# Shaping a nanobody against a HicB antitoxin

A tryptophan on one of the target's helices is the landmark of this site, with aliphatic side chains and acidic groups around it and a tyrosine on a nearby strand. The target is a bacterial HicB family antitoxin from a type II toxin-antitoxin system, and the binder is a nanobody of 118 residues. All structures and binding outcomes here are computed predictions, and none has been measured.

Target sequence: MKQPVQTSLKEGVNFIKLNRLPNKKLLSPLDAIVEPDDDGYIARTTDLPLYSFGDDIVEAVDSLKHEIESLYNDLMENDEFTEDWLRIKSFLKERITDFP

Starting nanobody: QVKLEESGGGLVQAGGSLRLSCAASGRYFGMYDMGWFRQTPGKERELVAAIDGLGRDTHYADSVKGRFTISRDNAKSTVYLQMNSLKPEDTAVYYCAARLGDSDYGYWGPGTQVTVSS

Backbone model:
């Protein structure tokens, strides 16, 4: 009775914790959701409105991790942001450091 | 931090159509939920349509449901409002707005006038 669709090939919503980042140290886990999206998967953080896509779960999660690091780098450049962005900066600053 | 600018407003006859565009500049457009608001003189701004950062969830005011469609193109950092079957009551200044997460809308364009003649 399996459906080749697929799916679209993809099933279910998975709640996961990100325990490490590819190039930075993660001081506490980040919560994420991975779910099917027509042609692949979407991964998104639950505490931030960040998301990314991949052909499979691993790609989507890896891409999300890189987006998190890119955002971290941009926000750590200075404090010239609105209050809502400064809250995001504080959230990341508590959880990520450049020194593994 | 996003900056917003609307275009596509103007004068149109009742029953006509207009498409408003809102160009966003700045990074991380996909992190913002977007909305279209409208305001007539002496009245409060009202939410007309809203769309989440992914473009998956939309909401419409009852007065425009079935006639207006919000959409976004994150690759072009643009949100749209397709307005069909326009009525004189739709005459207003239309504002594009953005919010980050569950906050109130904190980023606003200057607005574009839509005038629907009977």

Numbering runs sequentially along each chain, not by an antibody scheme. Mutations are always in the binder, and the residues they contact belong to the target. Each variant is built on and compared with the baseline, the best design so far.

At the start, the binder's CDR1 and CDR3 loops gather around that tryptophan, Trp85, while CDR2 reaches the target's strands near Ile42 and Tyr51.

## 1. Position 54

In CDR2, Leu54 rests against the target's Ile42 and Tyr51. Is complex formation favored by changing leucine 54 to methionine?

It is predicted to be favored. Met54 keeps both contacts and adds Arg44, while the binder's Arg56 settles against Ile42. A longer, flexible side chain probably fits this strand surface well. Met54 joins the baseline.

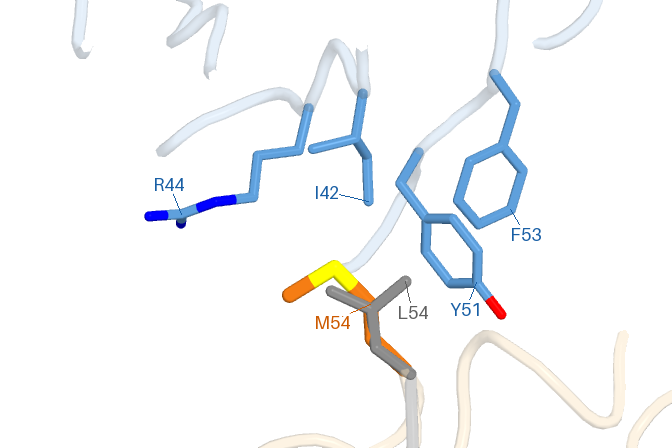
Leucine 54 to methionine near Ile42, Arg44 and Tyr51, with the old side chain gray, the new one orange and target residues blue. Throughout, dashed lines are the polar contacts of just the one model drawn; only those that persist from model to model count as bonds in the text.

## 2. Position 103

Ser103 in CDR3 has no lasting contact with the target. Does serine 103 to aspartate enhance binding?

Predicted binding is essentially unaltered, so the baseline stays. Asp103 forms a salt bridge with Arg87 but sits near the like-charged Asp84, and the binder's Gln1 stops packing on Trp85. Gains and costs may cancel.

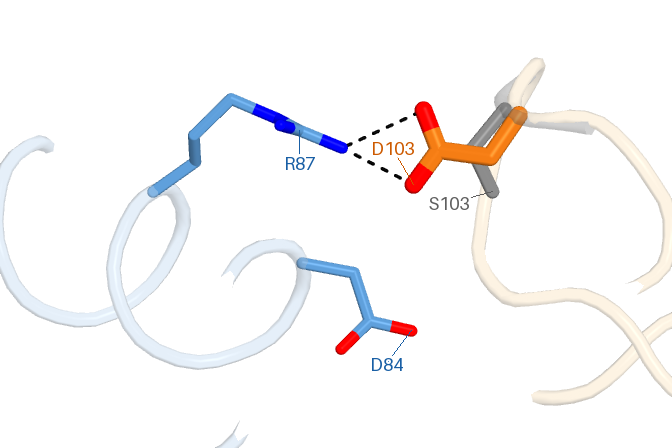
Serine 103 to aspartate, with the target's Asp84 and Arg87.

## 3. Positions 30 and 100

Gly30 in CDR1 grazes Pro49 and Tyr51, and Leu100 in CDR3 packs against Asp84, Trp85 and Ile88. Is glycine 30 to tyrosine with leucine 100 to isoleucine a downgrade?

Yes, a large predicted downgrade, with no reliable model of the complex. A bulky ring may crowd CDR1, or isoleucine may fit poorly, but the effects cannot be separated.

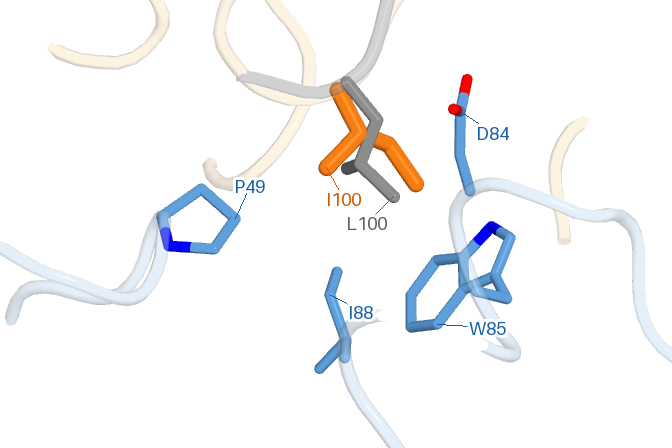
Leucine 100 to isoleucine, with the target's Pro49, Asp84, Trp85 and Ile88.

## 4. Positions 30 and 56

Arg56 in CDR2 forms salt bridges with Glu35 and Asp37 and leans on Asp37 and Ile42, while Gly30 hardly meets the target. Would glycine 30 to isoleucine with arginine 56 to lysine hurt the interaction?

The prediction is that it would. Ile30 packs on Tyr51, but Lys56 only brushes Asp37. Lysine keeps the charge yet lacks arginine's broad hydrogen-bonding tip, which may account for part of the loss.

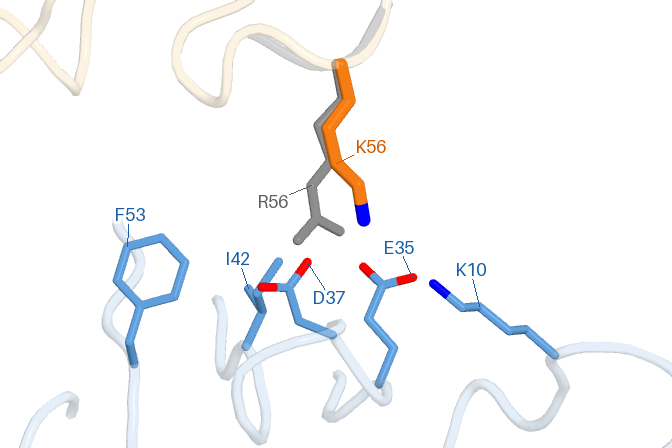
Arginine 56 to lysine, with the target's Glu35, Asp37 and Ile42.

## 5. Positions 27, 30 and 107

Arg27 in CDR1 pairs with Asp74, and Gly30 skims Pro49 and Tyr51. Tyr107 in CDR3 hydrogen-bonds to Thr82 and Asp84 and packs on the latter. Should we keep or cut arginine 27 to glutamine, glycine 30 to leucine and tyrosine 107 to phenylalanine?

Cut them: predicted binding is far worse, and no dependable pose emerges. Removing a charge, removing a hydroxyl and replacing the glycine could each contribute.

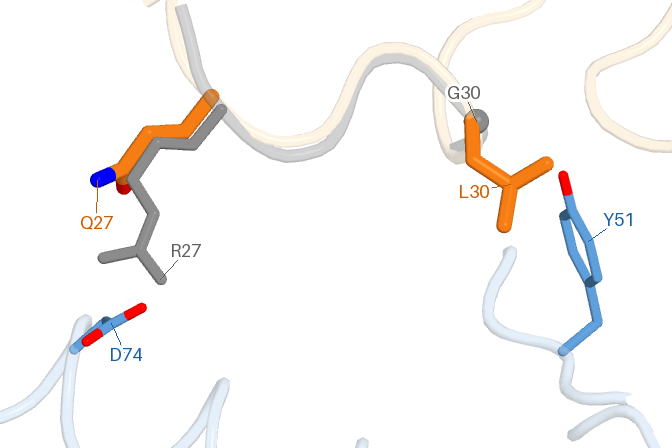
Glycine 30 to leucine and arginine 27 to glutamine, overlaid on the baseline pose near the target's Tyr51 and Asp74.

## 6. Positions 100 and 107

Leu100 lies against Asp84, Trp85 and Ile88, and Tyr107 bonds to Thr82 and Asp84. Do leucine 100 to arginine and tyrosine 107 to phenylalanine favor the complex?

They strongly disfavor it in the model, which cannot place the binder with confidence. The pair puts a charge on a largely hydrophobic patch and deletes a hydrogen-bonding group, and either could be costly.

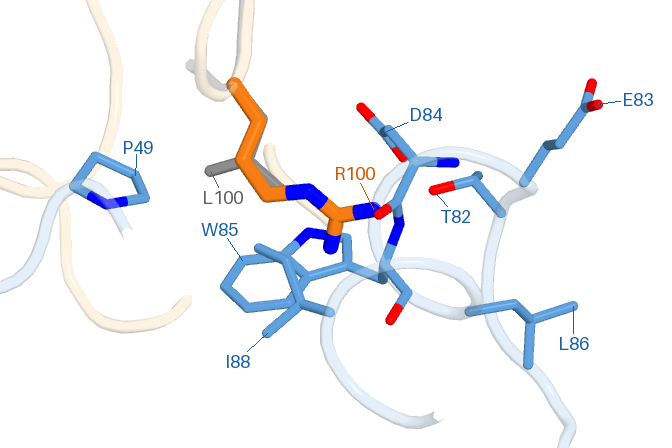
Leucine 100 to arginine, overlaid on the baseline pose near the target's Asp84, Trp85 and Ile88.

## 7. Positions 101 and 103

In CDR3, Gly101 just reaches Pro49, and Ser103 has no regular partner. Is binding enhanced by glycine 101 to methionine with serine 103 to aspartate?

Yes, it is predicted to be enhanced. Met101 packs against Leu48, Pro49 and Ile88, and Asp103 again pairs with Arg87 close to Asp84. Since Asp103 alone changed little, the gain probably comes from methionine covering hydrophobic surface. Both mutations enter the baseline.

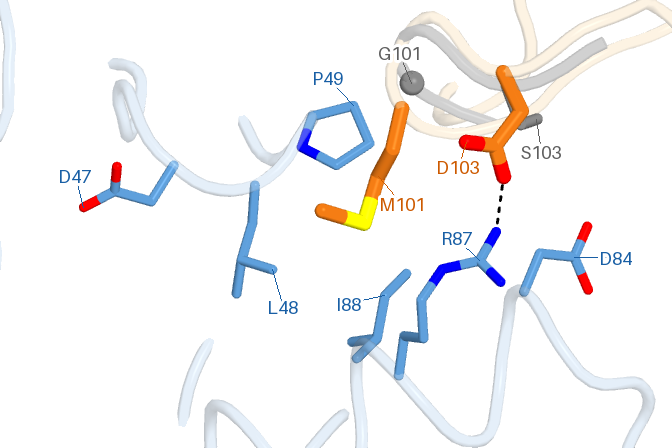
Glycine 101 to methionine and serine 103 to aspartate, with the target's Leu48, Pro49, Asp84, Arg87 and Ile88.

## 8. Position 28

Tyr28 in CDR1 packs on Leu71 and Trp85 and hydrogen-bonds to Asp74. Is tyrosine 28 to leucine a step down?

It is a steep step down in the prediction, leaving no trustworthy pose. Leucine is hydrophobic too, but probably cannot replace a broad, flat ring against these helical residues.

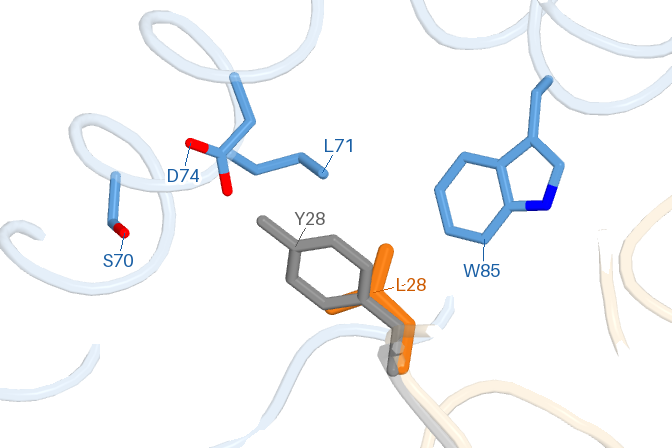
Tyrosine 28 to leucine, overlaid on the baseline pose near the target's Leu71, Asp74 and Trp85.

## 9. Positions 27 and 28

Arg27 and Tyr28 both engage Asp74, and the tyrosine also touches Leu71 and Trp85. Is arginine 27 to isoleucine with tyrosine 28 to leucine likely to harm binding?

Yes, severe harm is predicted, and again the binder finds no clear placement. Leu28 does this alone, so we learn only that Ile27 does not rescue it.

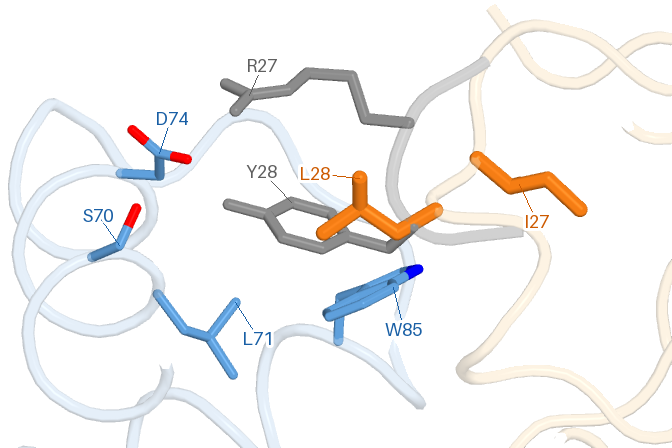
Tyrosine 28 to leucine and arginine 27 to isoleucine, overlaid on the baseline pose near the target's Leu71, Asp74 and Trp85.

## 10. Positions 30 and 32

In CDR1, Gly30 lightly touches Pro49 and Tyr51, while Tyr32 both packs on Trp85 and hydrogen-bonds to it. Are glycine 30 to glutamate and tyrosine 32 to phenylalanine worth keeping?

No, modelled binding worsens. Glu30 packs on Tyr51 but approaches the negative Glu67, and Phe32 retains the packing without the hydrogen bond. Repulsion and the missing hydroxyl are both plausible causes.

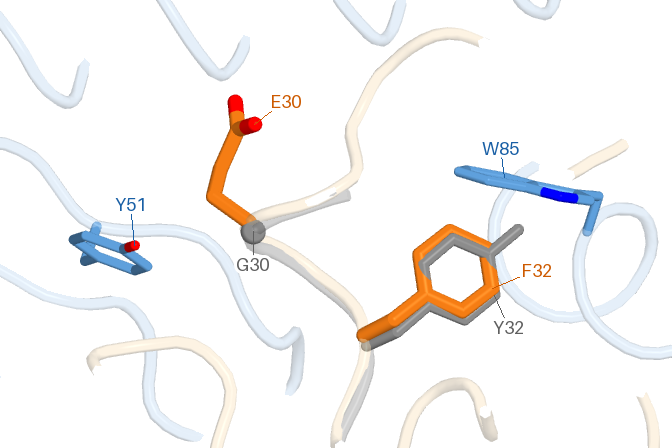
Glycine 30 to glutamate and tyrosine 32 to phenylalanine, with the target's Tyr51 and Trp85.

## 11. Position 107

Tyr107 bonds to Thr82 and Asp84 while resting on Asp84. Does tyrosine 107 to histidine favor or disfavor the complex?

It is predicted to disfavor it. His107 keeps only the hydrogen bond to Asp84. The smaller ring seems unable to serve both partners and pack as well.

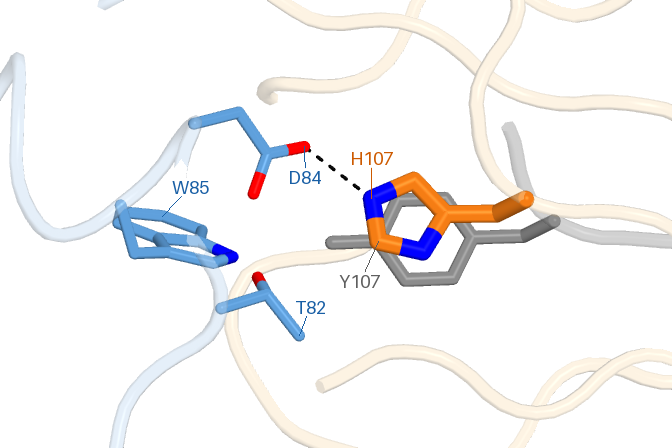
Tyrosine 107 to histidine, with the target's Thr82, Asp84 and Trp85.

## 12. Positions 31, 32 and 53

Met31 in CDR1 nestles among Pro49, Leu50, Leu71 and Trp85, and Tyr32 holds Trp85. In CDR2, the backbone of Gly53 hydrogen-bonds to Tyr51. Do methionine 31 to arginine, tyrosine 32 to methionine and glycine 53 to tryptophan strengthen binding?

No, predicted binding is greatly diminished, without a credible pose. A charge in a hydrophobic pocket, a lost ring and added bulk at a close backbone contact are all suspects.

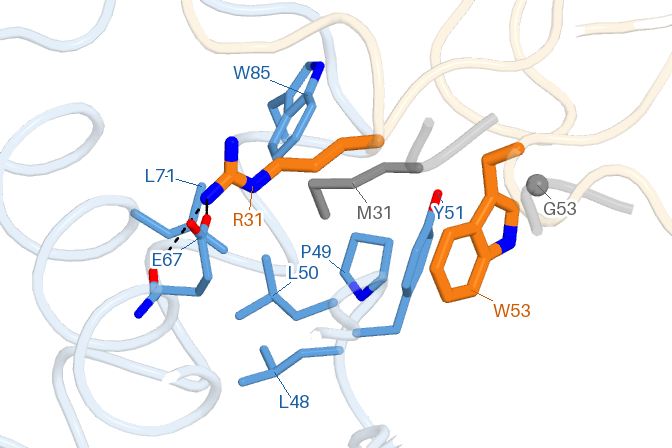
Methionine 31 to arginine and glycine 53 to tryptophan, with the target's Pro49, Leu50, Tyr51, Leu71 and Trp85.

## 13. Position 100

Leu100 still packs against Asp84, Trp85 and Ile88. Is leucine 100 to arginine, on its own, a downgrade?

It is a major predicted downgrade, with no convincing complex, so Phe107 is not needed to explain variant 6. Although Asp84 offers an opposite charge, the surface of Trp85 and Ile88 apparently needs a compact, nonpolar partner.

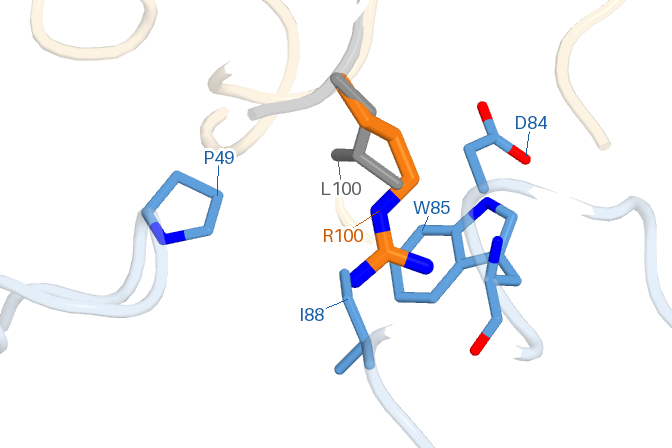
Leucine 100 to arginine, overlaid on the baseline pose near the target's Pro49, Asp84, Trp85 and Ile88.

## 14. Positions 28, 32 and 106

Tyr28 contacts Leu71, Asp74 and Trp85, Tyr32 holds Trp85, and Gly106 in CDR3 has no steady partner. Would tyrosine 28 to phenylalanine, tyrosine 32 to leucine and glycine 106 to serine hurt?

Yes, binding is expected to suffer. Phe28 packs on Ser70, Leu71, Asp74 and Trp85 without the hydrogen bond, Leu32 scarcely reaches Trp85, and Ser106 grazes Asp84. The binder's Arg27 gains packing on Asp74, and its Tyr107 a bond to Trp85. No single mutation can be blamed, but the pose survives here and not with Leu28, suggesting that the ring matters.

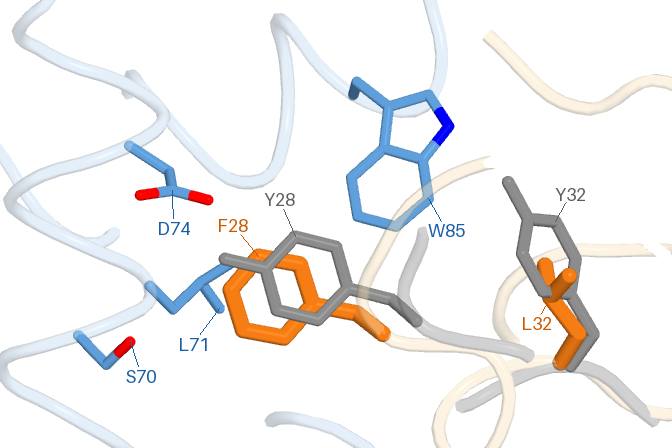
Tyrosine 28 to phenylalanine and tyrosine 32 to leucine, with the target's Ser70, Leu71, Asp74 and Trp85.

## 15. Positions 53 and 56

Gly53 bonds through its backbone to Tyr51, and in this baseline Arg56 pairs with Glu35. Do we keep or cut glycine 53 to serine with arginine 56 to asparagine?

Cut, because predicted binding falls. Ser53 merely brushes Pro49 and Tyr51, and Asn56 has no lasting contact. Losing the hydrogen bond, the salt bridge or both probably loosens CDR2.

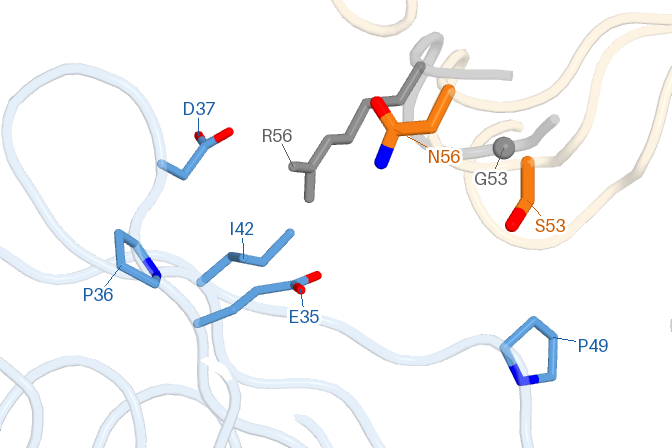
Arginine 56 to asparagine and glycine 53 to serine, with the target's Glu35, Asp37, Ile42 and Pro49.

## 16. Positions 31 and 101

Met31 packs among Pro49, Leu50, Leu71 and Trp85, and Met101 covers Leu48, Pro49 and Ile88. Is the complex favored by methionine 31 to phenylalanine with methionine 101 to tyrosine?

It is heavily disfavored in the prediction. Phe31 keeps the same partners. Tyr101 leaves Ile88, packs on Asp47, Leu48 and Pro49, and bonds to the backbone of Asp47 and Leu48. These contacts do not explain so large a drop, though rigid rings may fit less well than methionines.

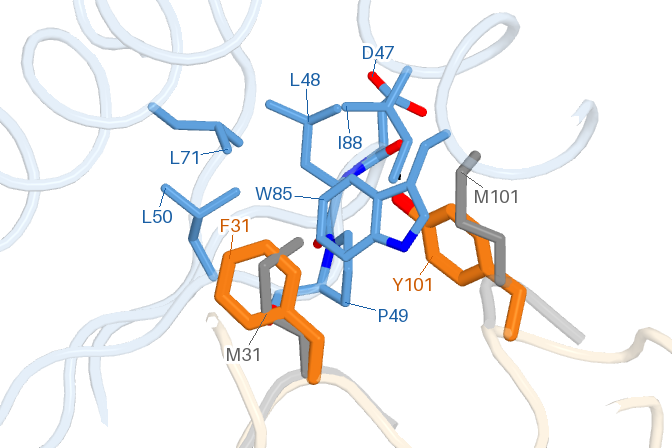
Methionine 31 to phenylalanine and methionine 101 to tyrosine, with the target's Asp47, Leu48, Pro49, Leu71 and Trp85.

## 17. Positions 31 and 107

Met31 fills its pocket beside Leu71 and Trp85, and Tyr107 links Thr82 and Asp84. Do methionine 31 to phenylalanine and tyrosine 107 to threonine enhance binding?

No, computed binding is sharply diminished. Phe31 keeps Pro49 and Leu50 but trades Leu71 and Trp85 for Tyr51, and Thr107 has no stable contact. The binder's Leu100 and Met101 leave Ile88 for Pro49 and Asp47 respectively, and its Gly30 backbone bonds to Tyr51. The nanobody seems to slide away from the helices.

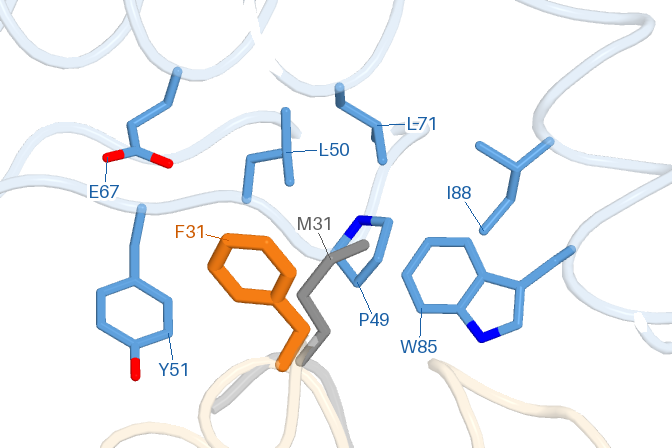
Methionine 31 to phenylalanine, with the target's Pro49, Leu50, Tyr51, Leu71 and Trp85.

## 18. Position 107

Tyr107 packs on Asp84 and bonds to both it and Thr82. Should tyrosine 107 to arginine count as a downgrade?

By prediction, yes. Arg107 bonds to Thr82 and forms a salt bridge with Asp84, but loses the packing. As with histidine, polar contacts seem not to replace the fit of the tyrosine ring.

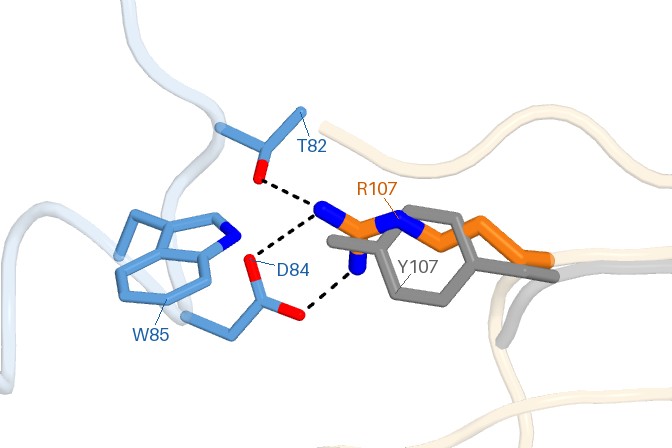
Tyrosine 107 to arginine, with the target's Thr82, Asp84 and Trp85.

## 19. Positions 54, 57 and 100

Met54 rests on Ile42, Arg44 and Tyr51, Asp57 in CDR2 has no steady contact, and Leu100 meets Asp84, Trp85 and Ile88. Are methionine 54 to proline, aspartate 57 to asparagine and leucine 100 to valine likely to hurt?

No, they are predicted to help greatly, and all three enter the baseline. Pro54 packs on Ile42 and Tyr51, Asn57 grazes Arg44, and Val100 exchanges Ile88 for Pro49. Elsewhere in the binder, Asp52 gains a salt bridge with Arg44, the Gly30 backbone bonds to Tyr51, and Arg56 packs on Asp37. Meanwhile Tyr28 loses its bond to Asp74, Arg56 its bridge to Glu35, and Met101 its contact with Ile88.

Proline may stiffen CDR2, and the smaller valine may let the binder settle closer, but no mutation can be credited individually.

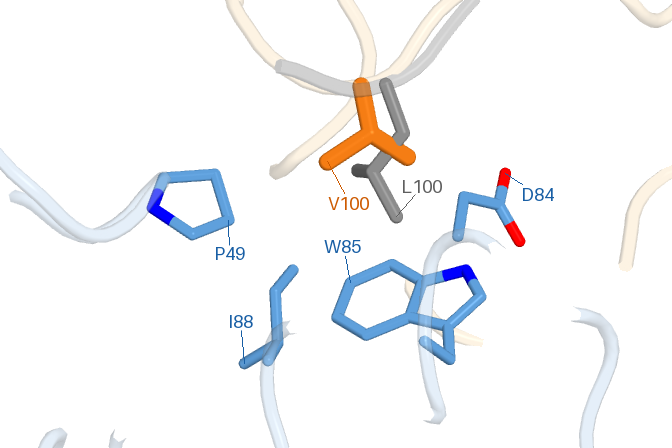
Leucine 100 to valine, with the target's Pro49, Asp84, Trp85 and Ile88.

## What this target wants from a binder

Variant 19 is the best design overall, with a confidently modelled interface and far better predicted binding than the start. It carries Pro54, Asn57, Val100, Met101 and Asp103.

Final nanobody: QVKLEESGGGLVQAGGSLRLSCAASGRYFGMYDMGWFRQTPGKERELVAAIDGPGRNTHYADSVKGRFTISRDNAKSTVYLQMNSLKPEDTAVYYCAARVMDDDYGYWGPGTQVTVSS

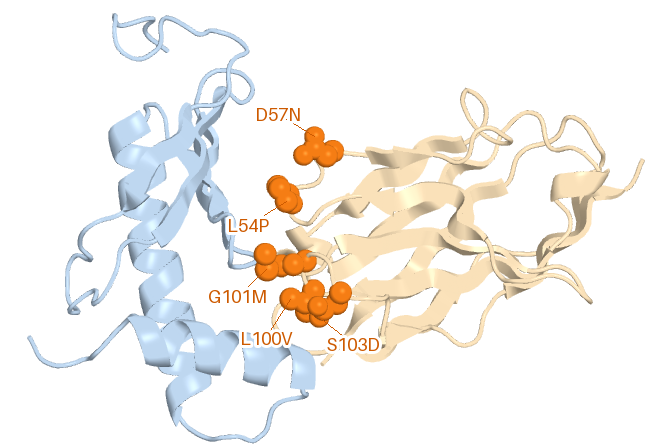
The whole final complex, with the target pale blue, the binder pale orange and side chains that differ from the start as orange spheres.

The predictions favor a snug, mostly nonpolar cover over the target's Trp85, Leu71 and Pro49. In the binder, that means an aromatic ring at 28, tyrosine at 32, flexible methionines at 31 and 101, and a compact aliphatic residue at 100. Position 107 does best with tyrosine, which combines packing with hydrogen bonds to the target's Thr82 and Asp84.

Around this core, the favored design keeps glycines at 30 and 53, whose backbones bond to the target's Tyr51, and a nonpolar residue at 54. Its Arg27, Asp52, Arg56 and Asp103 meet opposite charges on the target's Asp74, Arg44, Asp37 and Arg87, although the last pairing brings no predicted gain alone.

The clearest things to avoid are arginine at 100, leucine at 28, and histidine or arginine at 107. Replacing Gly30, Gly53, Met31, Tyr32 or Arg56 also accompanies poorer predictions, though always alongside other mutations. Here, an added salt bridge or hydrogen bond is not expected to make up for a poorer fit.